Q: The target is a DNA-binding protein from Alcanivorax, and the starting binder is a nanobody; residues are numbered sequentially along each chain.
Target sequence: MALLLKGNVLGYKKVARTNNKTGEVIEQHYVGIQVPKENGYDGEAITYDIRISKQLFSEGLAAHYEKFKGQEVYVPVFPSVWKGEKSAGINWFFSGDGKPKGVKA
Starting nanobody: QVKLQESGGGLVQPGGSLRLSCASSVPISSLSTMGWYRQAPGKQRELVAGINSAGNIEYADSVKGRFTISRDDAKNTVFLQMNSLTTEDTAVYYCNADRLSYEGYSDYWGQGTQVTVSS

The two are predicted to dock like this:
Amino acid sequence: MALLLKGNVLGYKKVARTNNKTGEVIEQHYVGIQVPKENGYDGEAITYDIRISKQLFSEGLAAHYEKFKGQEVYVPVFPSVWKGEKSAGINWFFSGDGKPKGVKA
Amino acid sequence: QVKLQESGGGLVQPGGSLRLSCASSVPISSLSTMGWYRQAPGKQRELVAGINSAGNIEYADSVKGRFTISRDDAKNTVFLQMNSLTTEDTAVYYCNADRLSYEGYSDYWGQGTQVTVSS
């Protein structure tokens, strides 16, 4: 199942993360999508970090999204739920080829 | 169908200037990005400068400070002002535009205009 996230493209970022069990440092790649916060103050927004898979990164998806920085787009995404001992959350991933779609004129 | 037409290329001496123009058959406000790429013989096509509808501008490192991209929405035209030209800038320069629609992504290219920097 695929979902579309509508928001403004913030751009690409790279994050280094350490696996707490192995000590391995892994670089992870994201595109930030800014969405107005429901029931928020005027101008208040939240950011979704959409994770770029190794395959999509090698295909240039990060550079592709950089072209649309500041524009509102539809982003194809899917959620992946994770659950730890004290918390749970959602990692958002690009679905399909990950390429954005336009909003109406 | 979006049509892009470049003009302003030619022969110029090192240190000289040229201004390239790219006229669009549709309002450039309807396009998501516009920009200039170049390709020298035997080399890959490379981005020179880009401007998007949100005002974000990007330049290749090799042209920063020398080239300026701009747009004139009333004229449906994007410009590339090229100053302090060197022989390394000799290439065919292509206008490019991208459009995002609900159906997806499309890109459009002009025919290209030759820029030759030579004594």
Every structure and every binding effect discussed here is computed, not measured. Round 1 makes three changes, S32->N + N56->V + D98->P, one in each CDR. How does it compare with the parent?

A: It is expected to hurt, so the starting design stays the parent. In the parent, S32 in CDR1 rests against target F68 and its backbone hydrogen-bonds to target Q71. N56 in CDR2 has only slight contact with target E66 and K69, while D98 in CDR3 forms a salt bridge with target K67. The model finds no reliable placement for the variant, so there are no new contacts to read. Proline has no charge to pair with K67, which may be part of the loss, but the three changes can't be separated.

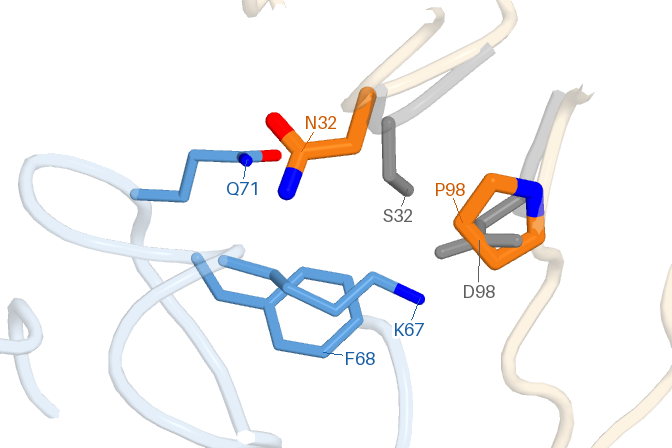
S32->N and D98->P near target K67, F68 and Q71, laid onto the parent's pose, with old side chains gray, new ones orange and target residues blue. These views use one predicted model apiece and draw its polar contacts as dashes; the text counts only contacts that most of the models share.

Q: Round 2 tries T33->S + A54->R + G104->P: a slightly smaller CDR1 residue, a long charged one in CDR2 and a proline in CDR3. What happens?

A: Predicted affinity is lower, and the parent is unchanged. T33 packs against target K67 and F68, A54 sits against target G70, and G104 only grazes target K101. None of these contacts can be traced in the variant, which has no dependable pose. One plausible problem is arginine's positive charge, brought close to a stretch of target that includes K67 and K69.

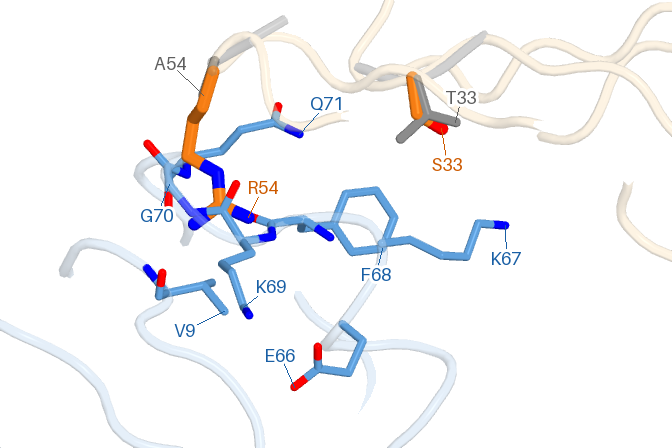
T33->S and A54->R laid onto the parent's pose, with target V9, E66, K67, F68, K69, G70 and Q71.

Q: Round 3 is S32->R + N56->Y, so CDR1 gains a positive charge and CDR2 an aromatic ring. Does either suit the target?

A: Together they are expected to make a weaker binder, and neither is kept. S32 touches target F68 and uses its backbone to bond Q71; N56 does little beyond brushing E66 and K69. The prediction doesn't settle on a pose with the new residues. Arginine's charge near target K67 may be unfavorable, though the tyrosine could equally be to blame.

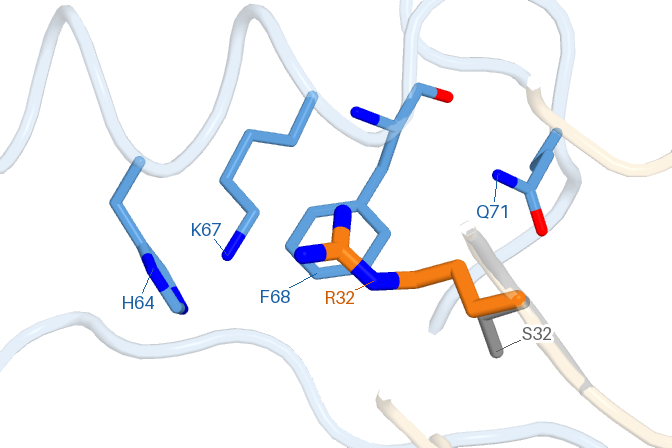
S32->R laid onto the parent's pose, with target H64, K67, F68 and Q71.

Q: Round 4 moves to CDR3 with L100->Q + Y105->R, replacing a greasy side chain and an aromatic one. What is the effect?

A: The modelled interaction gets weaker, so both original residues remain. The binder's L100 packs on target F68 and P100. Y105 lies against target H64 and F68 and hydrogen-bonds to K67. No trustworthy arrangement emerges for the pair of replacements. Glutamine is more polar than leucine and probably a poorer match for F68 and P100, but arginine's share is unknown.

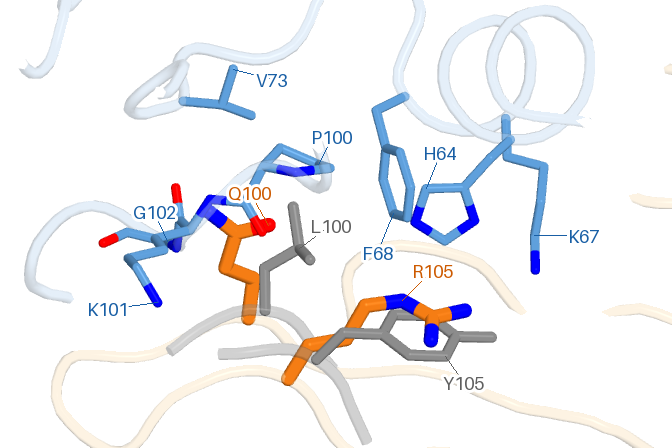
L100->Q and Y105->R laid onto the parent's pose, with target H64, K67, F68, V73, P100, K101 and G102.

Q: Round 5 pairs N52->L in CDR2 with Y102->V in CDR3. Both new side chains are nonpolar. Is that a gain?

A: No, the pair is expected to hurt, and the parent stands. The N52 side chain hydrogen-bonds to the backbone of target K67 and K69 and also packs on Q71, while Y102 packs on target Y74. The variant's pose is too uncertain to show what replaces them. Leucine's side chain can't hydrogen-bond, which is a likely cost at position 52; valine's effect can't be isolated.

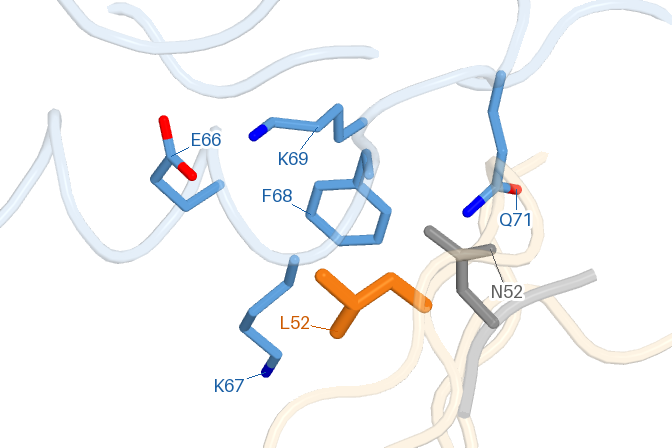
N52->L laid onto the parent's pose, with target E66, K67, F68, K69 and Q71.

Q: Round 6 combines T33->G in CDR1 with Y105->P in CDR3. How does the parent tolerate losing both side chains?

A: Poorly: predicted affinity drops, and neither change is carried forward. T33 packs on target K67 and F68; Y105 touches H64 and F68 and bonds to K67. After the changes, the model offers no clear view of the interface. Glycine has no side chain to pack with, a plausible loss at position 33, though proline may contribute as well.

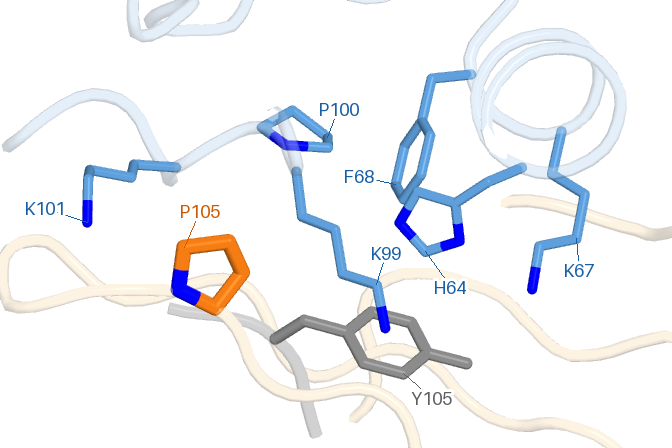
Y105->P with target H64, K67, F68, K99, P100 and K101.

Q: Round 7 brings arginine back to CDR1 alongside two other changes: S32->R + N56->I + L100->T. Does the new company alter the picture?

A: This variant, too, is expected to be a weaker binder than the parent, which stays in place. The affected contacts are S32 with target F68 and Q71, the faint touch of N56 on E66 and K69, and L100 with target F68 and P100. Their replacements can't be placed with confidence. Threonine is smaller and more polar than leucine, so it may cover F68 less well, but the result belongs to all three changes.

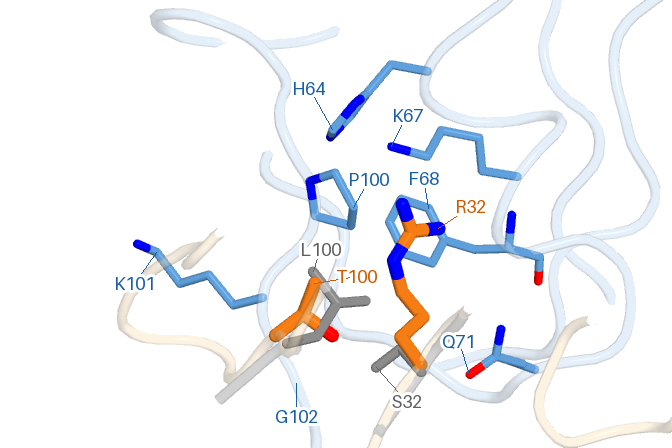
S32->R and L100->T laid onto the parent's pose, with target H64, K67, F68, Q71, P100, K101 and G102.

Q: Round 8 is N52->H + Y102->R. Histidine can still hydrogen-bond, and arginine is long enough to reach around. Is that enough?

A: Apparently not; the modelled interaction weakens and the parent is retained. N52 bonds to the backbone of target K67 and K69 and packs on Q71, and Y102 packs on Y74. The prediction is unsure where the altered binder sits. Arginine adds positive charge against a lysine-rich target surface, a possible reason, but histidine's part remains open.

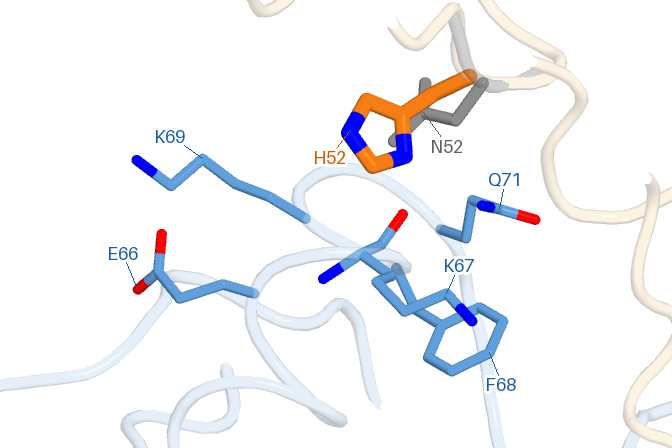
N52->H laid onto the parent's pose, with target E66, K67, F68, K69 and Q71.

Q: Round 9 makes two small changes, S32->N in CDR1 and G104->S in CDR3: S32->N + G104->S. What do they do?

A: They are expected to help greatly, and both are carried into a new parent. N32 keeps the backbone bond to target Q71 and adds a second hydrogen bond to that residue, though its packing on F68 is no longer listed. S104 gains a backbone-to-backbone bond with target G102, so its own side chain isn't making that contact. Elsewhere, L47 now packs on K67, L100 on V73, and N56 bonds to the backbone of E66, while A54 loses its packing on G70. Asparagine's amide, well suited to hydrogen bonding, may help at Q71. S32->N also appeared in round 1, so its earlier company could explain that loss. How the gain divides between these two is unknown.

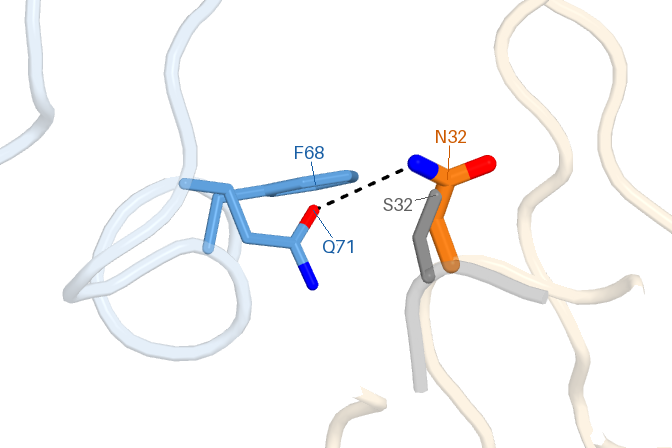
S32->N with target F68 and Q71.

Q: From that parent, round 10 makes L31->F in CDR1 and two changes in CDR3: L31->F + E103->L + Y105->S. A charge and an aromatic ring both disappear from CDR3. Is that affordable?

A: Yes, predicted affinity is higher, and all three changes join the parent. Yet the contacts don't really explain why. Position 31 has no steady target contact before or after. L103 keeps the packing on target Y74 and the backbone bond to G102 but gives up L4. In this parent Y105 packs on H64 and K99, whereas S105 only skims P100. Uncharged leucine may suit the ring of Y74 better than glutamate does, but that is a guess.

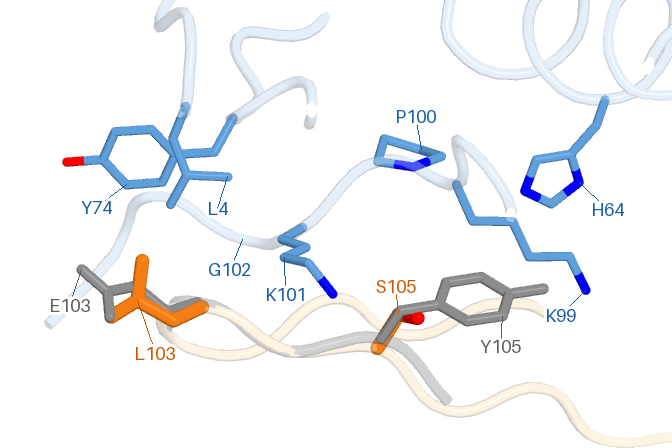
E103->L and Y105->S with target L4, H64, Y74, K99, P100, K101 and G102.

Q: Round 11 puts serine back in CDR1 and a large ring in CDR2: N32->S + N52->Y. Where does that leave the binder?

A: Much worse off, by prediction, so both asparagines stay. N32 packs on target F68 and bonds to Q71 through both backbone and side chain. N52 bonds to the backbone of K67 and K69 and packs on Q71. No convincing pose comes out for the variant. Tyrosine is far bulkier than asparagine and may not fit at position 52, though the return to serine could also matter.

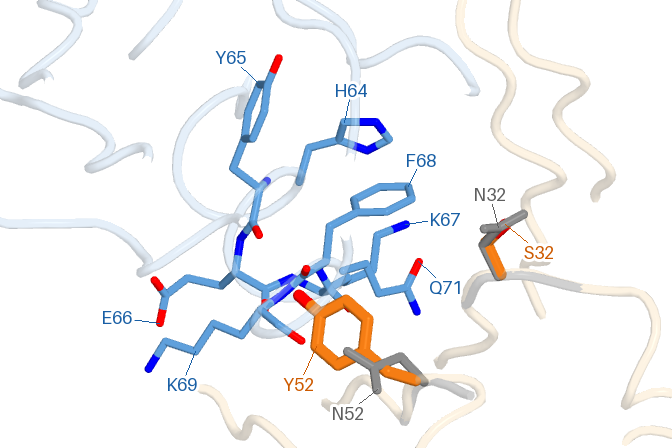
N32->S and N52->Y laid onto the parent's pose, with target H64, Y65, E66, K67, F68, K69 and Q71.

Q: Round 12 tests A54->Q + L100->K, adding polarity to CDR2 and a positive charge to CDR3. Does the target accept them?

A: The pair is expected to hurt badly, and the parent holds. A54 makes only light contact with target K69, G70 and Q71, but L100 packs on F68, K101 and G102. The new interface can't be modelled with any certainty. Lysine puts a positive charge near target K101 and beside the nonpolar F68, a likely difficulty; glutamine's effect is untested on its own.

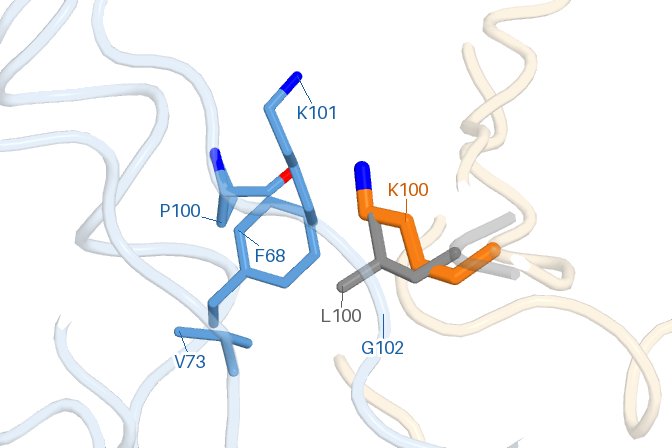
L100->K laid onto the parent's pose, with target F68, V73, P100, K101 and G102.

Q: Round 13 is T33->A + A54->L + E58->N: a smaller residue in CDR1, a larger nonpolar one in CDR2 and a lost negative charge. What is the balance?

A: The variant is expected to be a stronger binder, and all three changes enter the parent. A33 still packs on target K67 and F68. L54 turns a light touch into steady packing on G70 and Q71. E58 sits near the like-charged E66 but also has a salt bridge with K69; N58 gives up that bridge and keeps its packing on E66. N56 now bonds to the backbone of K69. Leucine's larger nonpolar surface is a reasonable source of some of the gain, although the changes aren't separated.

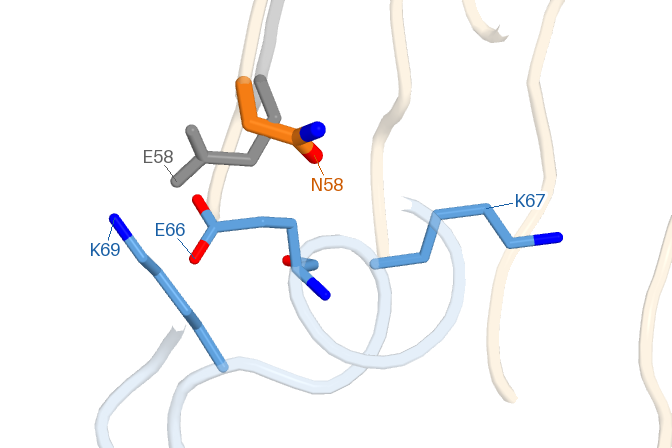
E58->N with target E66, K67 and K69.

Q: Round 14 returns to two CDR3 positions altered earlier, with L103->Q + S105->D. Can they take polar and charged replacements?

A: Predicted affinity is far lower, so L103 and S105 remain. L103 packs on target Y74 and its backbone bonds to that of G102, while S105 merely skims P100. The replacements leave no pose worth interpreting. Glutamine is more polar than leucine and may pack less favorably on Y74; whether aspartate does harm is unclear.

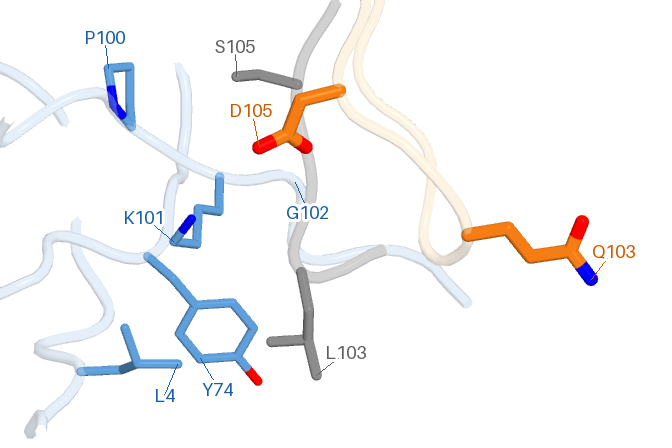
L103->Q and S105->D laid onto the parent's pose, with target L4, Y74, P100, K101 and G102.

Q: Round 15 alters three serines: S53->Y + S104->N + S105->T. Do they have room to grow?

A: The modelled interaction gets much weaker, and all three serines stay. The contacts offer little explanation: S53 and S105 touch target Q71 and P100 only lightly, and S104 meets G102 through its backbone. The variant's position on the target is unresolved. Every replacement is larger than serine, so crowding is possible, but no single culprit stands out.

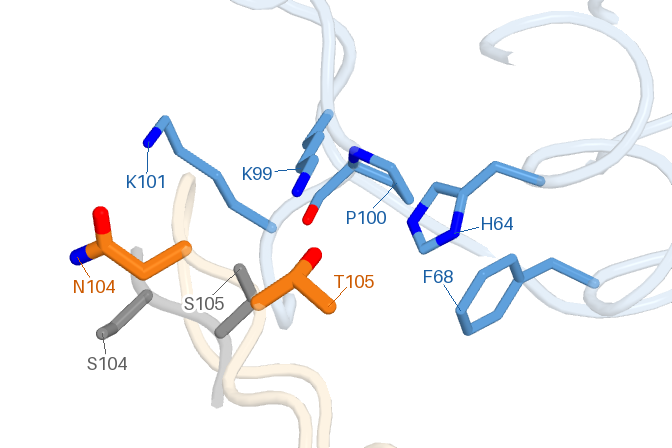
S104->N and S105->T laid onto the parent's pose, with target H64, F68, K99, P100 and K101.

Q: Round 16 replaces three asparagines at once, with a nonpolar, a positive and a negative residue: N32->L + N52->R + N56->E. What follows?

A: A much weaker binder is expected, and the parent keeps its asparagines. N32 packs on target F68 and bonds twice to Q71; the side chains of N52 and N56 bond to the target backbone, at K67 and K69 for the first and K69 for the second. Nothing reliable can be said about the new contacts. Arginine's charge close to K67 and K69 is one probable problem among three changes.

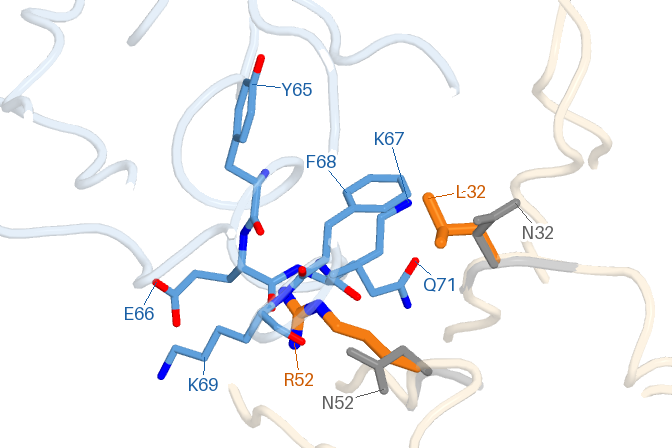
N32->L and N52->R laid onto the parent's pose, with target Y65, E66, K67, F68, K69 and Q71.

Q: Round 17 stays within CDR3: L100->D + L103->H + S104->V. Could a negative charge do well near the target's lysines?

A: Not in this combination, which is expected to hurt severely; the parent is unchanged. L100 packs on target F68, K101 and G102, L103 on Y74, and both L103 and S104 form backbone bonds with G102. The model can't place the altered loop dependably. Aspartate may pair with a lysine, but it is a poor partner for nonpolar F68, which could outweigh that.

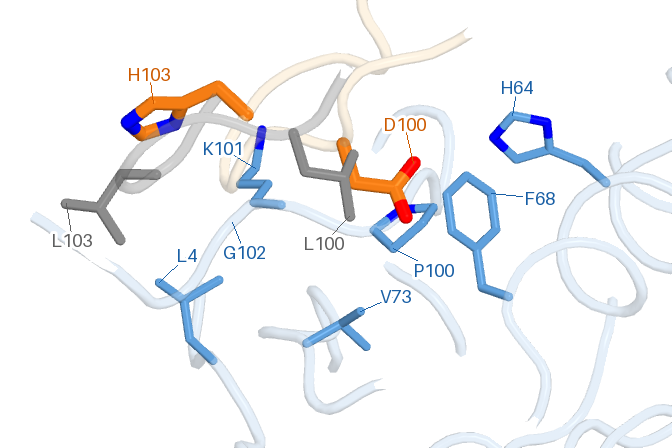
L100->D and L103->H laid onto the parent's pose, with target L4, H64, F68, V73, P100, K101 and G102.

Q: Round 18 makes milder swaps, A33->V + L100->A + Y102->F. Are they mild enough?

A: No, predicted affinity falls sharply, and none is adopted. A33 packs on target K67 and F68, L100 on F68, K101 and G102, and Y102 on K104 and A105. Their fate in the variant is too uncertain to describe. Alanine is much smaller than leucine and probably covers less of F68, but valine and phenylalanine can't be cleared.

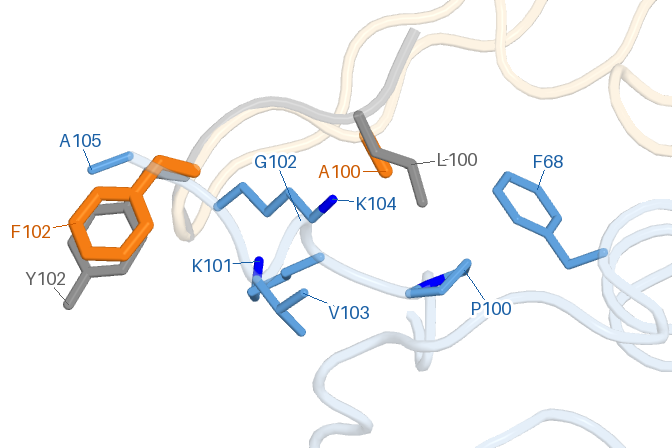
L100->A and Y102->F with target F68, P100, K101, G102, V103, K104 and A105.

Q: Round 19 is N52->Y + L54->I + S101->T, with tyrosine again at position 52. Does it fare differently here?

A: It doesn't; the variant is expected to be a far weaker binder, and the parent survives. N52 bonds to the backbone of target K67 and K69, L54 packs on G70 and Q71, and S101 forms a backbone-to-backbone bond with G102. Again there is no firm pose to compare. Tyrosine's bulk at position 52 is the likeliest suspect, without being proven.

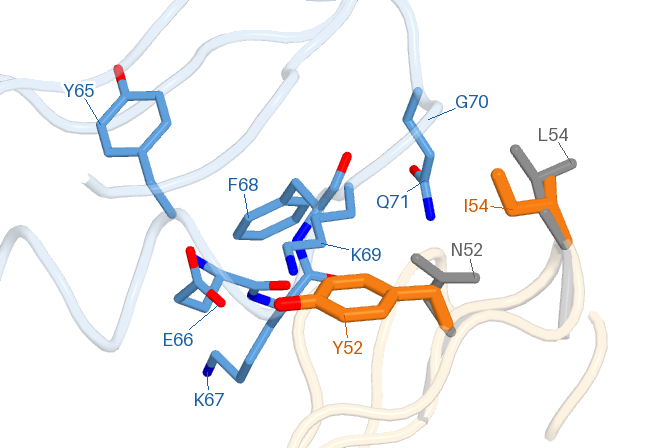
N52->Y and L54->I laid onto the parent's pose, with target Y65, E66, K67, F68, K69, G70 and Q71.

Q: Which design is best overall?

A: The parent set in round 13, carrying the changes from rounds 9, 10 and 13. Its interface is modelled with confidence, and it is predicted to bind far more strongly than the starting nanobody. Whether it really binds is unknown.
Best design: QVKLQESGGGLVQPGGSLRLSCASSVPISSFNAMGWYRQAPGKQRELVAGINSLGNINYADSVKGRFTISRDDAKNTVFLQMNSLTTEDTAVYYCNADRLSYLSSSDYWGQGTQVTVSS

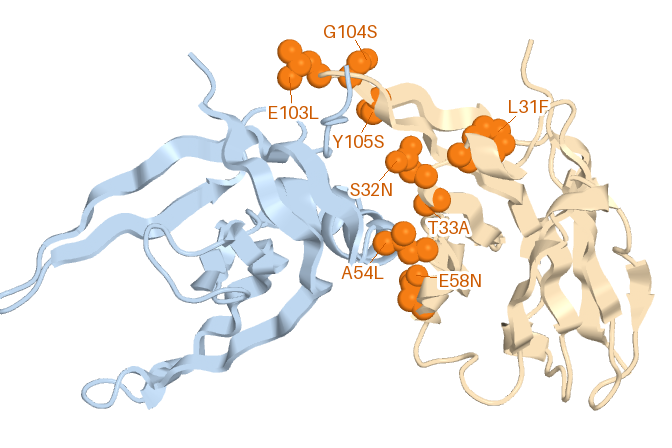
The whole final complex, with the target pale blue, the binder pale orange and the side chains that differ from the start shown as orange spheres.

Q: What, then, does this target want from a binder?

A: The predictions favor a nonpolar CDR3 contact on target F68, hydrogen bonds along the neighboring K67 to Q71 stretch, and backbone pairing with G102.

In CDR3, L100 is the clearest case: glutamine, threonine, lysine, aspartate and alanine all lose there, though always alongside other changes. A sizeable nonpolar side chain looks best. Leucine also serves at 103, against Y74, where glutamine and histidine lose in company. S101, L103 and S104 meet G102 through their backbones, so side-chain chemistry alone says little about those bonds. D98 pairs with K67, and its negative charge seems worth keeping, though only proline was tried.

In CDR2, N52 reaches the target's backbone, and leucine, histidine, arginine and tyrosine all fail to improve on it. Leucine at 54 packs on G70 and Q71. In CDR1, asparagine at 32 can bond to Q71, and a small alanine at 33 is enough to pack on K67 and F68.

What to avoid is mainly added positive charge near the target's lysines: arginine at 32, 52, 54, 102 or 105, and lysine at 100, all appear in losing variants. Bulk at 52 is also a poor bet. Since every round combined changes, these are leanings to test one at a time, not settled rules.